Supplementary Note: Sequential mutation of a 78-residue minibinder against the ASF1-like histone chaperone of Giardia intestinalis

The target was the ASF1-like histone chaperone from Giardia intestinalis, possibly one domain of it.

Target sequence: MEQVILFDPPSIKVLNPETPFLEPLSLEVKLHLLEQLSSPLIWSVEYVDGISPEQSLIQVPIGPSAAQKLKFVLTVPPPTPSAISVSGLLTSAAYNITVQYKESYVWSTALYLLCTDTSGKHRPPVDEELSGDSIHTTEPDTDHSQDDEVASHLLEDESEDSENQTDDGSEAIDESSLQDSHPDTEPEIKKASLQPLQMGSKDIFSTFIKTVTLLSRETKQGIYTLGSNEAFS

Starting binder sequence: NYIMSAEELFERAKELFEQLKEAVERGDKERSIELEDQINEVYMELKNNYGTTKPEIMSELKKLRRDAGGMILKLLAQ

In silico complex, binder last:
Amino acid sequence: MEQVILFDPPSIKVLNPETPFLEPLSLEVKLHLLEQLSSPLIWSVEYVDGISPEQSLIQVPIGPSAAQKLKFVLTVPPPTPSAISVSGLLTSAAYNITVQYKESYVWSTALYLLCTDTSGKHRPPVDEELSGDSIHTTEPDTDHSQDDEVASHLLEDESEDSENQTDDGSEAIDESSLQDSHPDTEPEIKKASLQPLQMGSKDIFSTFIKTVTLLSRETKQGIYTLGSNEAFS
Amino acid sequence: NYIMSAEELFERAKELFEQLKEAVERGDKERSIELEDQINEVYMELKNNYGTTKPEIMSELKKLRRDAGGMILKLLAQ
Repeated sequence: MEQVILFDPPSIKVLNPETPFLEPLSLEVKLHLLEQLSSPLIWSVEYVDGISPEQSLIQVPIGPSAAQKLKFVLTVPPPTPSAISVSGLLTSAAYNITVQYKESYVWSTALYLLCTDTSGKHRPPVDEELSGDSIHTTEPDTDHSQDDEVASHLLEDESEDSENQTDDGSEAIDESSLQDSHPDTEPEIKKASLQPLQMGSKDIFSTFIKTVTLLSRETKQGIYTLGSNEAFS
Repeated sequence: NYIMSAEELFERAKELFEQLKEAVERGDKERSIELEDQINEVYMELKNNYGTTKPEIMSELKKLRRDAGGMILKLLAQ
């Protein structure tokens, strides 16, 4: 339960915050080590979205080092396109940054990733499966900041919405009460509103621009807890 | 041993996420960022104690963390 403060909150600056998706991301890190480190700090970055498998992009050892101020740049390659669902990338994705010291994770943050396809061919999924009733009404989405989805309500035109949002998940398994005649009639609305699963490629993503944002956080020191990390895993 | 279980940590993250939805809905940018930071603290605790032994819960929390960030980004773009 004894804690050692290893460093003050890192300063991270995205050097190329708006750039083609397939270009590497450059992160400037300023780090004030408050302790002498007997092992390196392992800086890792991974790509995450809600659909695709996560991808480890880099792991970089920094140190061992005396207590001092350090500055370095992490160059983060793009994730492998063929392993990324296009809708996963367009919905919401992130680069997770983690720092390990002696097998313990001592600090973490996320860089949030918003992509747009400048060709216009691929767009984020809209809530058409809900008929735009509770969440979303179709709008031209090429404008900036117009697509903000506030948690419950969309832009103006859909001022009522509470009708069919809740009919989603529970396909009653043996509720045969509403049998028209053949359950084989596909629920066209559900199927038509789902974006087809499409995996990425260099060609598809060649027109994607990423905007990478660090939410302004300066709040957390890197803290190592003695005895919390036995050799496991 | 006062370390929360992985399931308890995930339940706490889900509770924080619901509060985040409410904060985003009312446009409270500062509270939203605070809640995302608290979700990150839960993520770190889960990763330190269960990162390799509970990969499915870890995966779900990563998705939840990403979704949190997406909501905040949309809010900040207003």

All structures and all changes in binding described here were computed by a model; none was measured.

1. Round 1 combined E25Q + K47E, and predicted affinity was essentially unchanged, so the starting design remained the parent sequence. Residue 25, on binder helix 1, had no steady target contact before or after. Lys47, on helix 2, had rested against target Tyr105; Glu47 stayed against that ring and added a hydrogen bond to it, while the binder settled in a shifted pose. Tyr105 can apparently accommodate either charge, perhaps because the tyrosine itself is neutral.

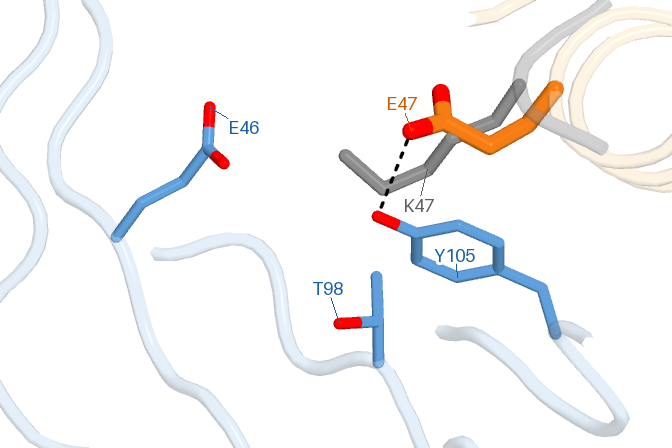
Close-up of K47E near target Glu46, Thr98 and Tyr105, with the old side chain in gray, the new one in orange and the target residues in blue. Dashes in these pictures mark polar contacts in a single prediction; some don't hold up in repeat predictions, and the text doesn't count them.

2. Round 2 paired D37N + R65E. The pair was expected to reduce affinity, and neither mutation was kept. On helix 2, residue 37 made only light contacts in the target's 216–220 loop with either side chain. On helix 3, Arg65 had hydrogen-bonded to target Ser108 and to the backbone of Thr109; Glu65 held no steady contact. Binder Glu41 also lost its salt bridge with target Lys220 as the pose moved. Reversing the charge at position 65, with both hydrogen bonds gone, may have contributed.

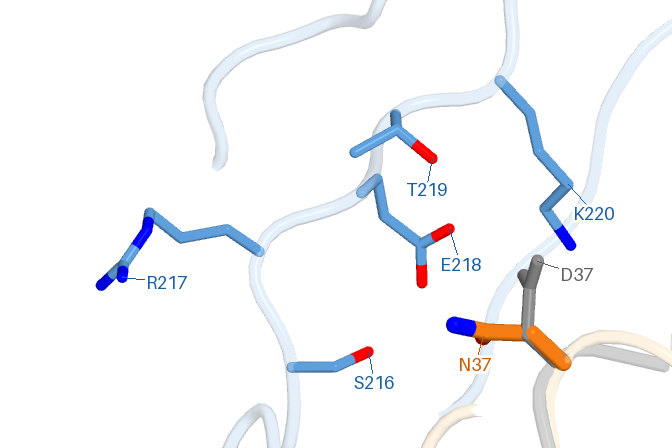
Close-up of D37N near target Ser216, Arg217, Glu218, Thr219 and Lys220.

3. Round 3 introduced M44Q + N48A on helix 2. This was expected to reduce affinity greatly, leaving the parent sequence as it was. Met44 had lain across target Tyr105, Val106, Trp107 and Ser108, and Asn48 had both touched Tyr105 and hydrogen-bonded to its backbone. The model could not place the double mutant reliably, so its new contacts cannot be read. Exchanging an oily methionine for polar glutamine beside aromatic residues is a plausible part of the cause, but the two mutations were not separated.

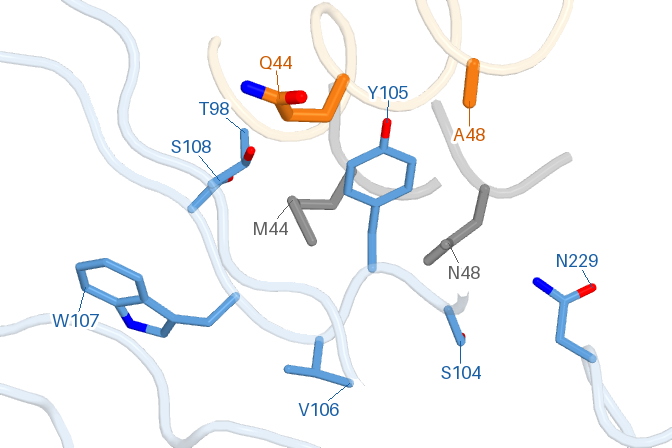
Close-up of M44Q and N48A near target Thr98, Ser104, Tyr105, Val106, Trp107, Ser108 and Asn229.

4. Round 4 changed the end of helix 3 with L76A + A77P, and was expected to leave affinity about where it had been; the mutations were not carried forward. Leu76 had only grazed target Leu215, and Ala76 lost even that. Residue 77 had no steady contact in either form. Nearby, binder Leu73 gained contact with Leu114 and Leu215, whereas binder Glu36 no longer lay against Tyr112. With so little contact at the mutated positions, a small effect is unsurprising.

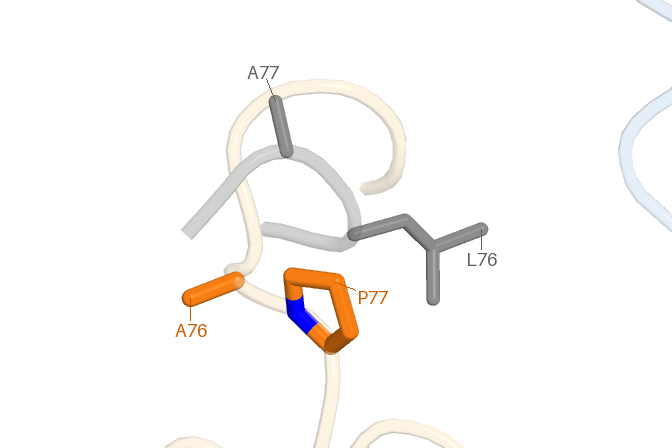
Close-up of L76A and A77P, with the old binder laid onto the new pose and no target residue close enough to be drawn.

5. Round 5 tested K63L + G70N, both on helix 3. Affinity was expected to fall, and the parent sequence stood. Lys63 had rested against target Gly50, which Leu63 only brushed. Asn70 touched Thr91 and Ser92 lightly, little more than Gly70 had. In the shifted pose, binder Tyr43 gained a hydrogen bond to Glu54, but Asn40 lost its bond to the backbone of Ser108 and Met44 left Val106 and Trp107. Those losses on helix 2 probably outweighed the gain.

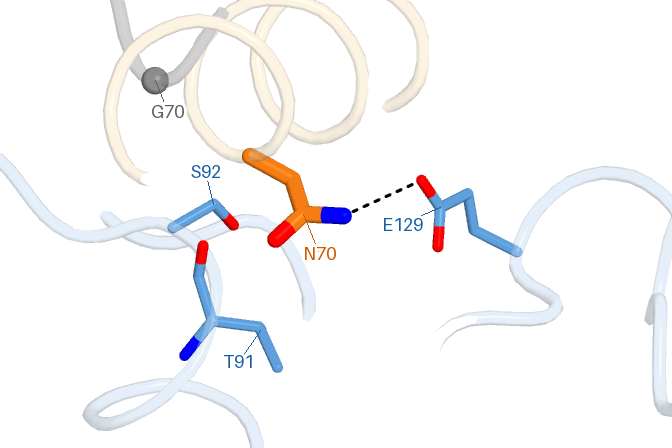
Close-up of G70N near target Thr91, Ser92 and Glu129.

6. Round 6 brought in I33V + K63R, which was also expected to reduce affinity and was set aside. On helix 2, Ile33 had sat against target Arg217; the smaller Val33 sat against Leu215 instead. On helix 3, Arg63 kept the positive charge of Lys63 but not its contact with Gly50. The binder shifted as a whole. Charge alone therefore did not preserve the contact at position 63, though the data do not show which mutation did more harm.

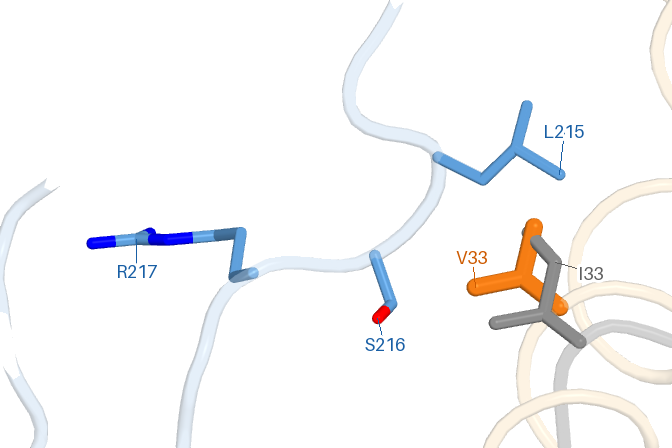
Close-up of I33V near target Leu215, Ser216 and Arg217.

7. Round 7 joined R65Y + L73T on helix 3. It was expected to reduce affinity greatly, and the parent sequence was retained. Tyr65 gave up both of Arg65's hydrogen bonds, to Ser108 and to the Thr109 backbone, for glancing contact with Asn96 and Ala110. Thr73 stayed against Tyr112 but lost Thr213, which Leu73 had also covered. The pose shifted, and binder Asn40 lost its hydrogen bond to the Ser108 backbone. Threonine is smaller and more polar than leucine, which likely weakened this greasy contact.

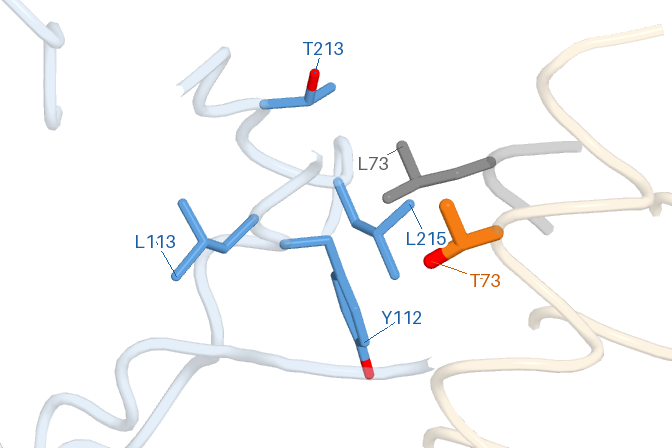
Close-up of L73T near target Tyr112, Leu113, Thr213 and Leu215.

8. Round 8 placed N48R + L76K in the binder. The expected result was reduced affinity, so neither was adopted. Arg48 only skimmed target Tyr105, without the hydrogen bond that Asn48 had made to its backbone, and Lys76 lost the slight touch of Leu76 on Leu215. Further along helix 2, contacts from binder Glu36 to Tyr112, Asn40 to the Ser108 backbone and Glu41 to Lys220 also disappeared. This widespread loosening of helix 2 probably explains more than either position alone.

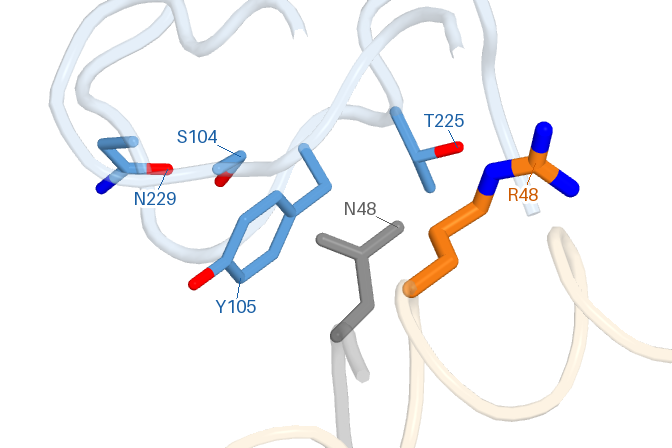
Close-up of N48R near target Ser104, Tyr105, Thr225 and Asn229.

9. Round 9 made the changes E25A + G70V, and affinity was again expected to decrease; the parent sequence did not change. Position 25 remained away from the target. Val70, on helix 3, pressed against Ser92, where Gly70 had barely reached. Elsewhere, however, binder Glu36 moved off Tyr112, and Arg65 lost its hydrogen bond to the Thr109 backbone as the pose shifted. The extra contact at position 70 apparently did not repay those losses.

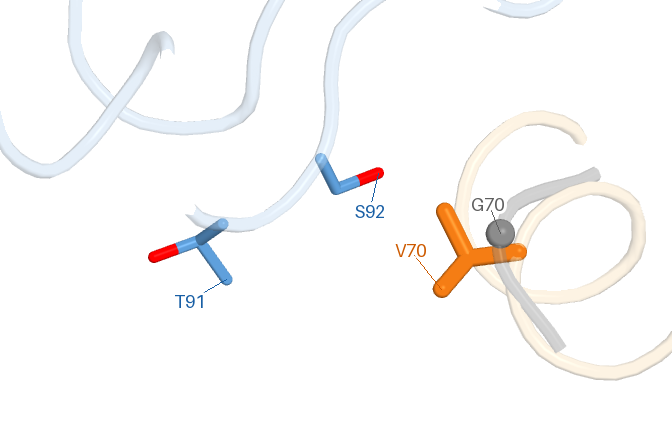
Close-up of G70V near target Thr91 and Ser92.

10. Round 10 carried E25I + E36Q. It was expected to reduce affinity and was not retained. Residue 25 still had no steady contact. On helix 2, Glu36 had lain against target Tyr112 and hydrogen-bonded to it; the uncharged Gln36 did neither. The shifted pose also cost Asn40 its hydrogen bond to the Ser108 backbone and binder Ile72 its contact with Leu215. The combined losses on helices 2 and 3 may account for the result.

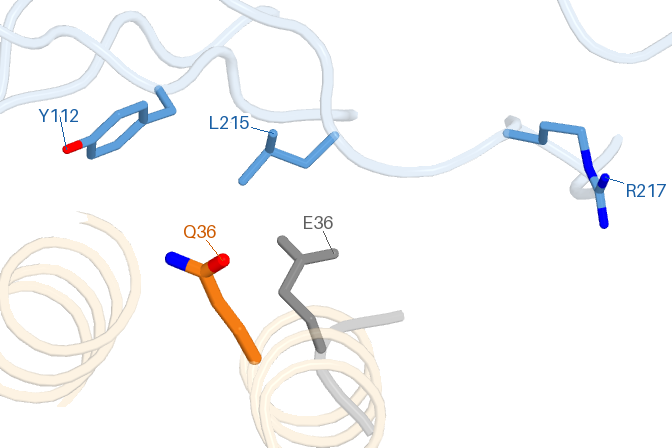
Close-up of E36Q near target Tyr112, Leu215 and Arg217.

11. Round 11 examined K47V + L73W, a pair expected to reduce affinity; the parent sequence was kept. Val47 stayed against target Tyr105, as Lys47 had. Trp73 held Tyr112 and Thr213 and reached Leu114 as well. The only listed loss was the hydrogen bond from binder Arg65 to the Thr109 backbone. The contacts do not clearly explain the decline, although the bulk of tryptophan may have been hard to accommodate.

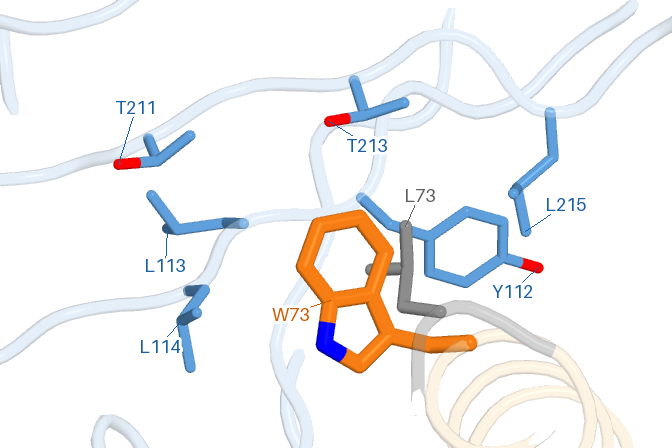
Close-up of L73W near target Tyr112, Leu113, Leu114, Thr211, Thr213 and Leu215.

12. Round 12 substituted Y43N + N48Q on helix 2, with a large expected loss of affinity, and the parent sequence was left alone. Gln48 preserved the hydrogen bond to the Tyr105 backbone and added contact with Ser104. Asn43, by contrast, lost the light contacts Tyr43 had made with Glu46, Asn96, Thr98 and Ser108. The Glu41 salt bridge with Lys220 also broke in the shifted pose. Losing the large aromatic side chain at position 43 may have mattered, but the pair was not separated.

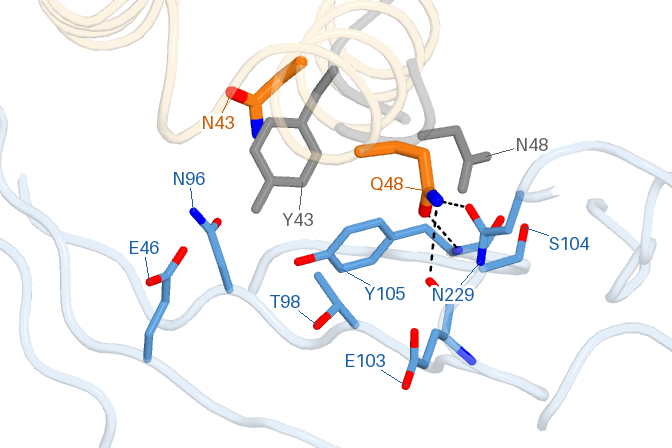
Close-up of Y43N and N48Q near target Glu46, Asn96, Thr98, Glu103, Ser104, Tyr105 and Asn229.

13. Round 13 set N40K + L76V against the parent sequence, which it did not displace: affinity was expected to drop. Asn40, on helix 2, had touched target Ser108 and hydrogen-bonded to its backbone. Lys40 merely brushed Ser108, Thr109 and Ala110. Val76 made slight contact with Tyr112 in place of Leu215. Binder Glu36 also lost Tyr112, and Met44 lost Val106. Replacing a hydrogen-bonding asparagine with a charged lysine that made no such bond probably contributed.

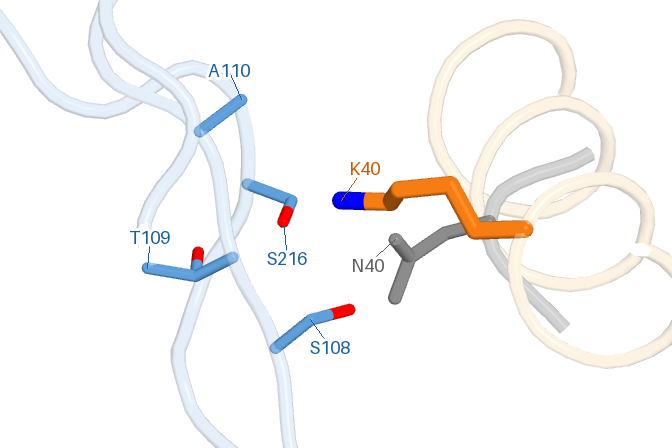
Close-up of N40K near target Ser108, Thr109, Ala110 and Ser216.

14. Round 14 matched N48M on helix 2 with I72F on helix 3. Together they were expected to reduce affinity severely, and the parent sequence remained in place. Asn48 had held Tyr105, and Ile72 had lain against target Leu215. The model gave no trustworthy placement for the new complex, so neither Met48 nor Phe72 can be assigned contacts. The cause, and the share due to each mutation, stays open.

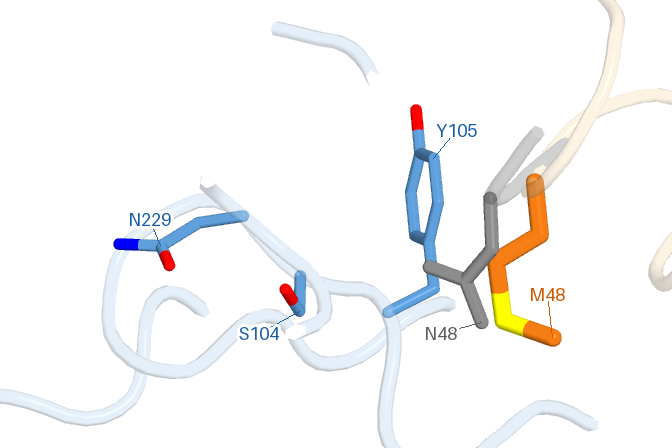
Close-up of N48M near target Ser104, Tyr105 and Asn229.

15. Round 15 applied E25Q + R66I. It was expected to enhance affinity, and both mutations entered the parent sequence. Residue 25 again touched nothing. On helix 3, Arg66 had lain against target Asp49, Ser92 and Ala93; Ile66 kept these and added Val48 and Ala94. The residue's backbone hydrogen bond to Ser92 survived, though the one made by the arginine side chain was lost. An oily side chain probably suits Val48 and the alanines better, but R66I was not tested alone.

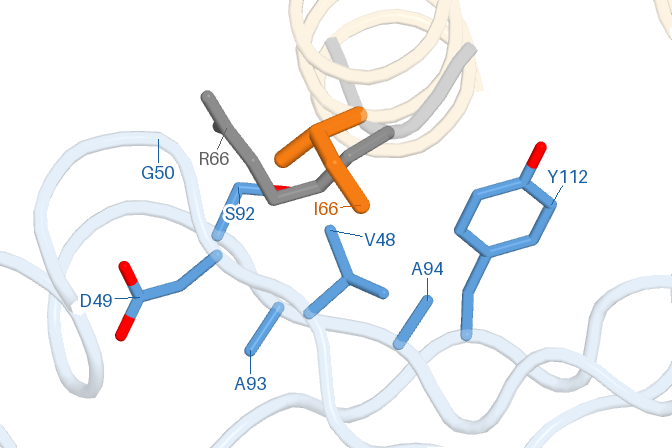
Close-up of R66I near target Val48, Asp49, Gly50, Ser92, Ala93, Ala94 and Tyr112.

16. Round 16 added N40Y + G70M to that new parent sequence. The pair was expected to enhance affinity further and was carried forward. Tyr40 maintained the hydrogen bond to the Ser108 backbone while covering Ser108 and Lys220. Met70 lay against Ser92, Tyr112 and Leu114, where Gly70 had only grazed Ser92. Binder Glu36 lost its contacts with Tyr112, yet the prediction still improved. Larger side chains at both positions plausibly covered more of the target; their separate contributions are unknown.

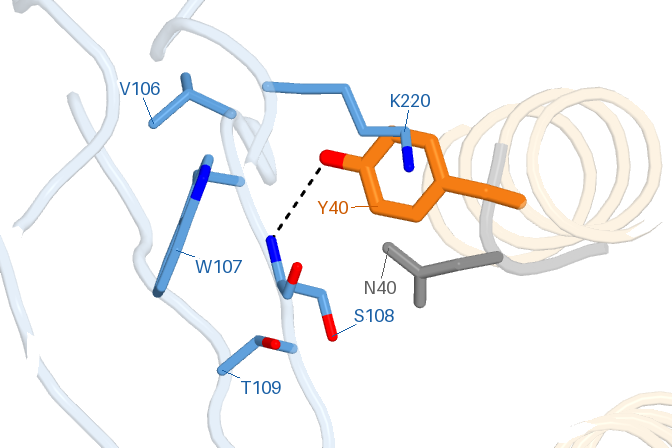
Close-up of N40Y near target Val106, Trp107, Ser108, Thr109 and Lys220.

17. Round 17 evaluated M58Y + A77M on helix 3. Affinity was expected to fall, and the parent sequence from round 16 was kept. Tyr58 gained contact and a hydrogen bond with target Glu54, where Met58 had made no steady contact; Met77 remained clear of the target. In the shifted pose, Tyr40 exchanged the Ser108 backbone for that of Thr109 and left Lys220, while Met44 left Tyr105. The new bond to Glu54 apparently did not compensate for this rearrangement.

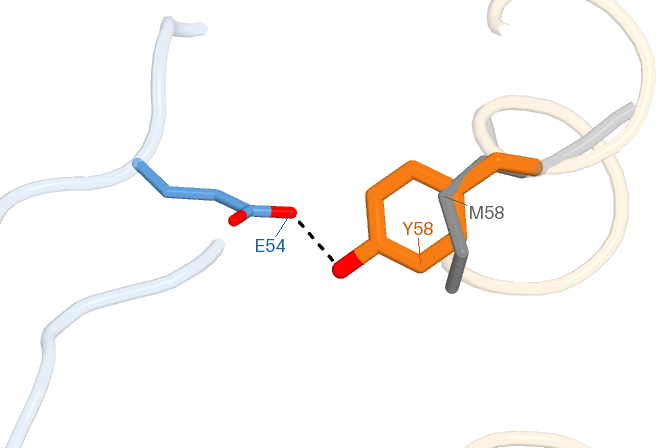
Close-up of M58Y near target Glu54, with the old binder laid onto the new pose.

18. Round 18 altered neighboring positions on helix 2 with K47L + N48I. It was expected to enhance affinity, and the mutations joined the parent sequence. Leu47 kept Tyr105 but not Thr98. Ile48 gave up Asn48's hydrogen bonds to Ser104 and the Tyr105 backbone, lightly touching Tyr105, Val106, Ile223 and Thr225 instead. Binder Asp37 moved its salt bridge from Lys220 to Arg217, while Glu36 came unfavorably close to Glu218. Oily side chains may suit this patch, but the contacts alone do not fully explain the gain.

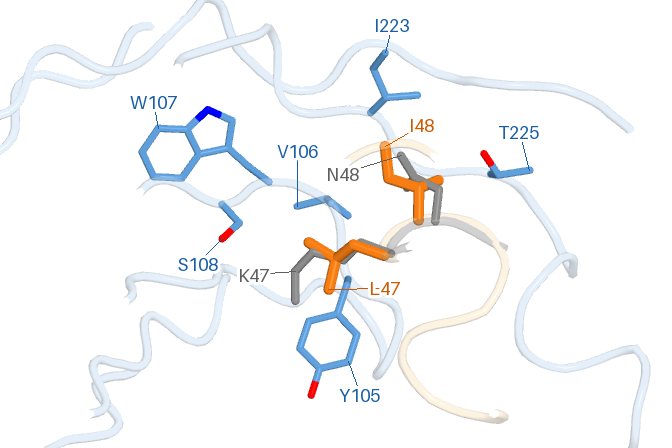
Close-up of K47L and N48I near target Tyr105, Val106, Trp107, Ser108, Ile223 and Thr225, with the old binder laid onto the new pose.

The round 18 design was the overall best, and was expected to bind far more strongly than the starting design. It carried E25Q + N40Y + K47L + N48I + R66I + G70M.

Final binder sequence: NYIMSAEELFERAKELFEQLKEAVQRGDKERSIELEDQIYEVYMELLINYGTTKPEIMSELKKLRIDAGMMILKLLAQ

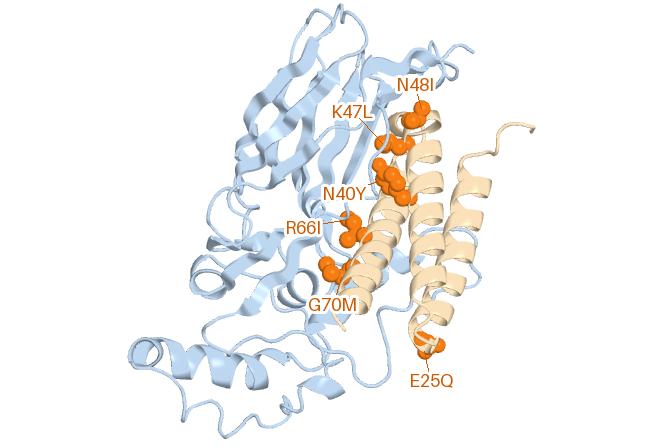
The whole final complex, with the target in pale blue, the binder in pale orange and the side chains that differ from the start as orange spheres.

What this target wants from a binder, according to the predictions, is an oily core framed by polar and charged contacts. On helix 3, they favor isoleucine at 66 against Val48, Ala94 and Tyr112, methionine at 70 against Tyr112 and Leu114, and leucine at 73 against Tyr112 and Leu215. Threonine or tryptophan at 73, and asparagine or valine at 70, appeared only in weaker pairs.

On helix 2, the predictions favor tyrosine at 40, which bonds to the Ser108 backbone and covers the loop around Lys220; lysine there fared worse. Methionine at 44 and tyrosine at 43 are best kept, although each was replaced only alongside a change at 48. Leucine at 47 with isoleucine at 48 was favored as a pair, whereas alanine, arginine, glutamine and methionine at 48 all came in losing pairs. Oiliness alone is therefore no guide at that position.

Charge should match the target's own: acidic residues at 37 and 41 face Arg217 and Lys220, while basic ones at 62 and 65 face Glu46, Glu54 and Glu218. Glutamate or tyrosine at 65 is best avoided, as is replacing Lys63, with the caveat that these changes were always tested in company. Positions 25 and 77 lie off the interface and offer little direct contact to improve.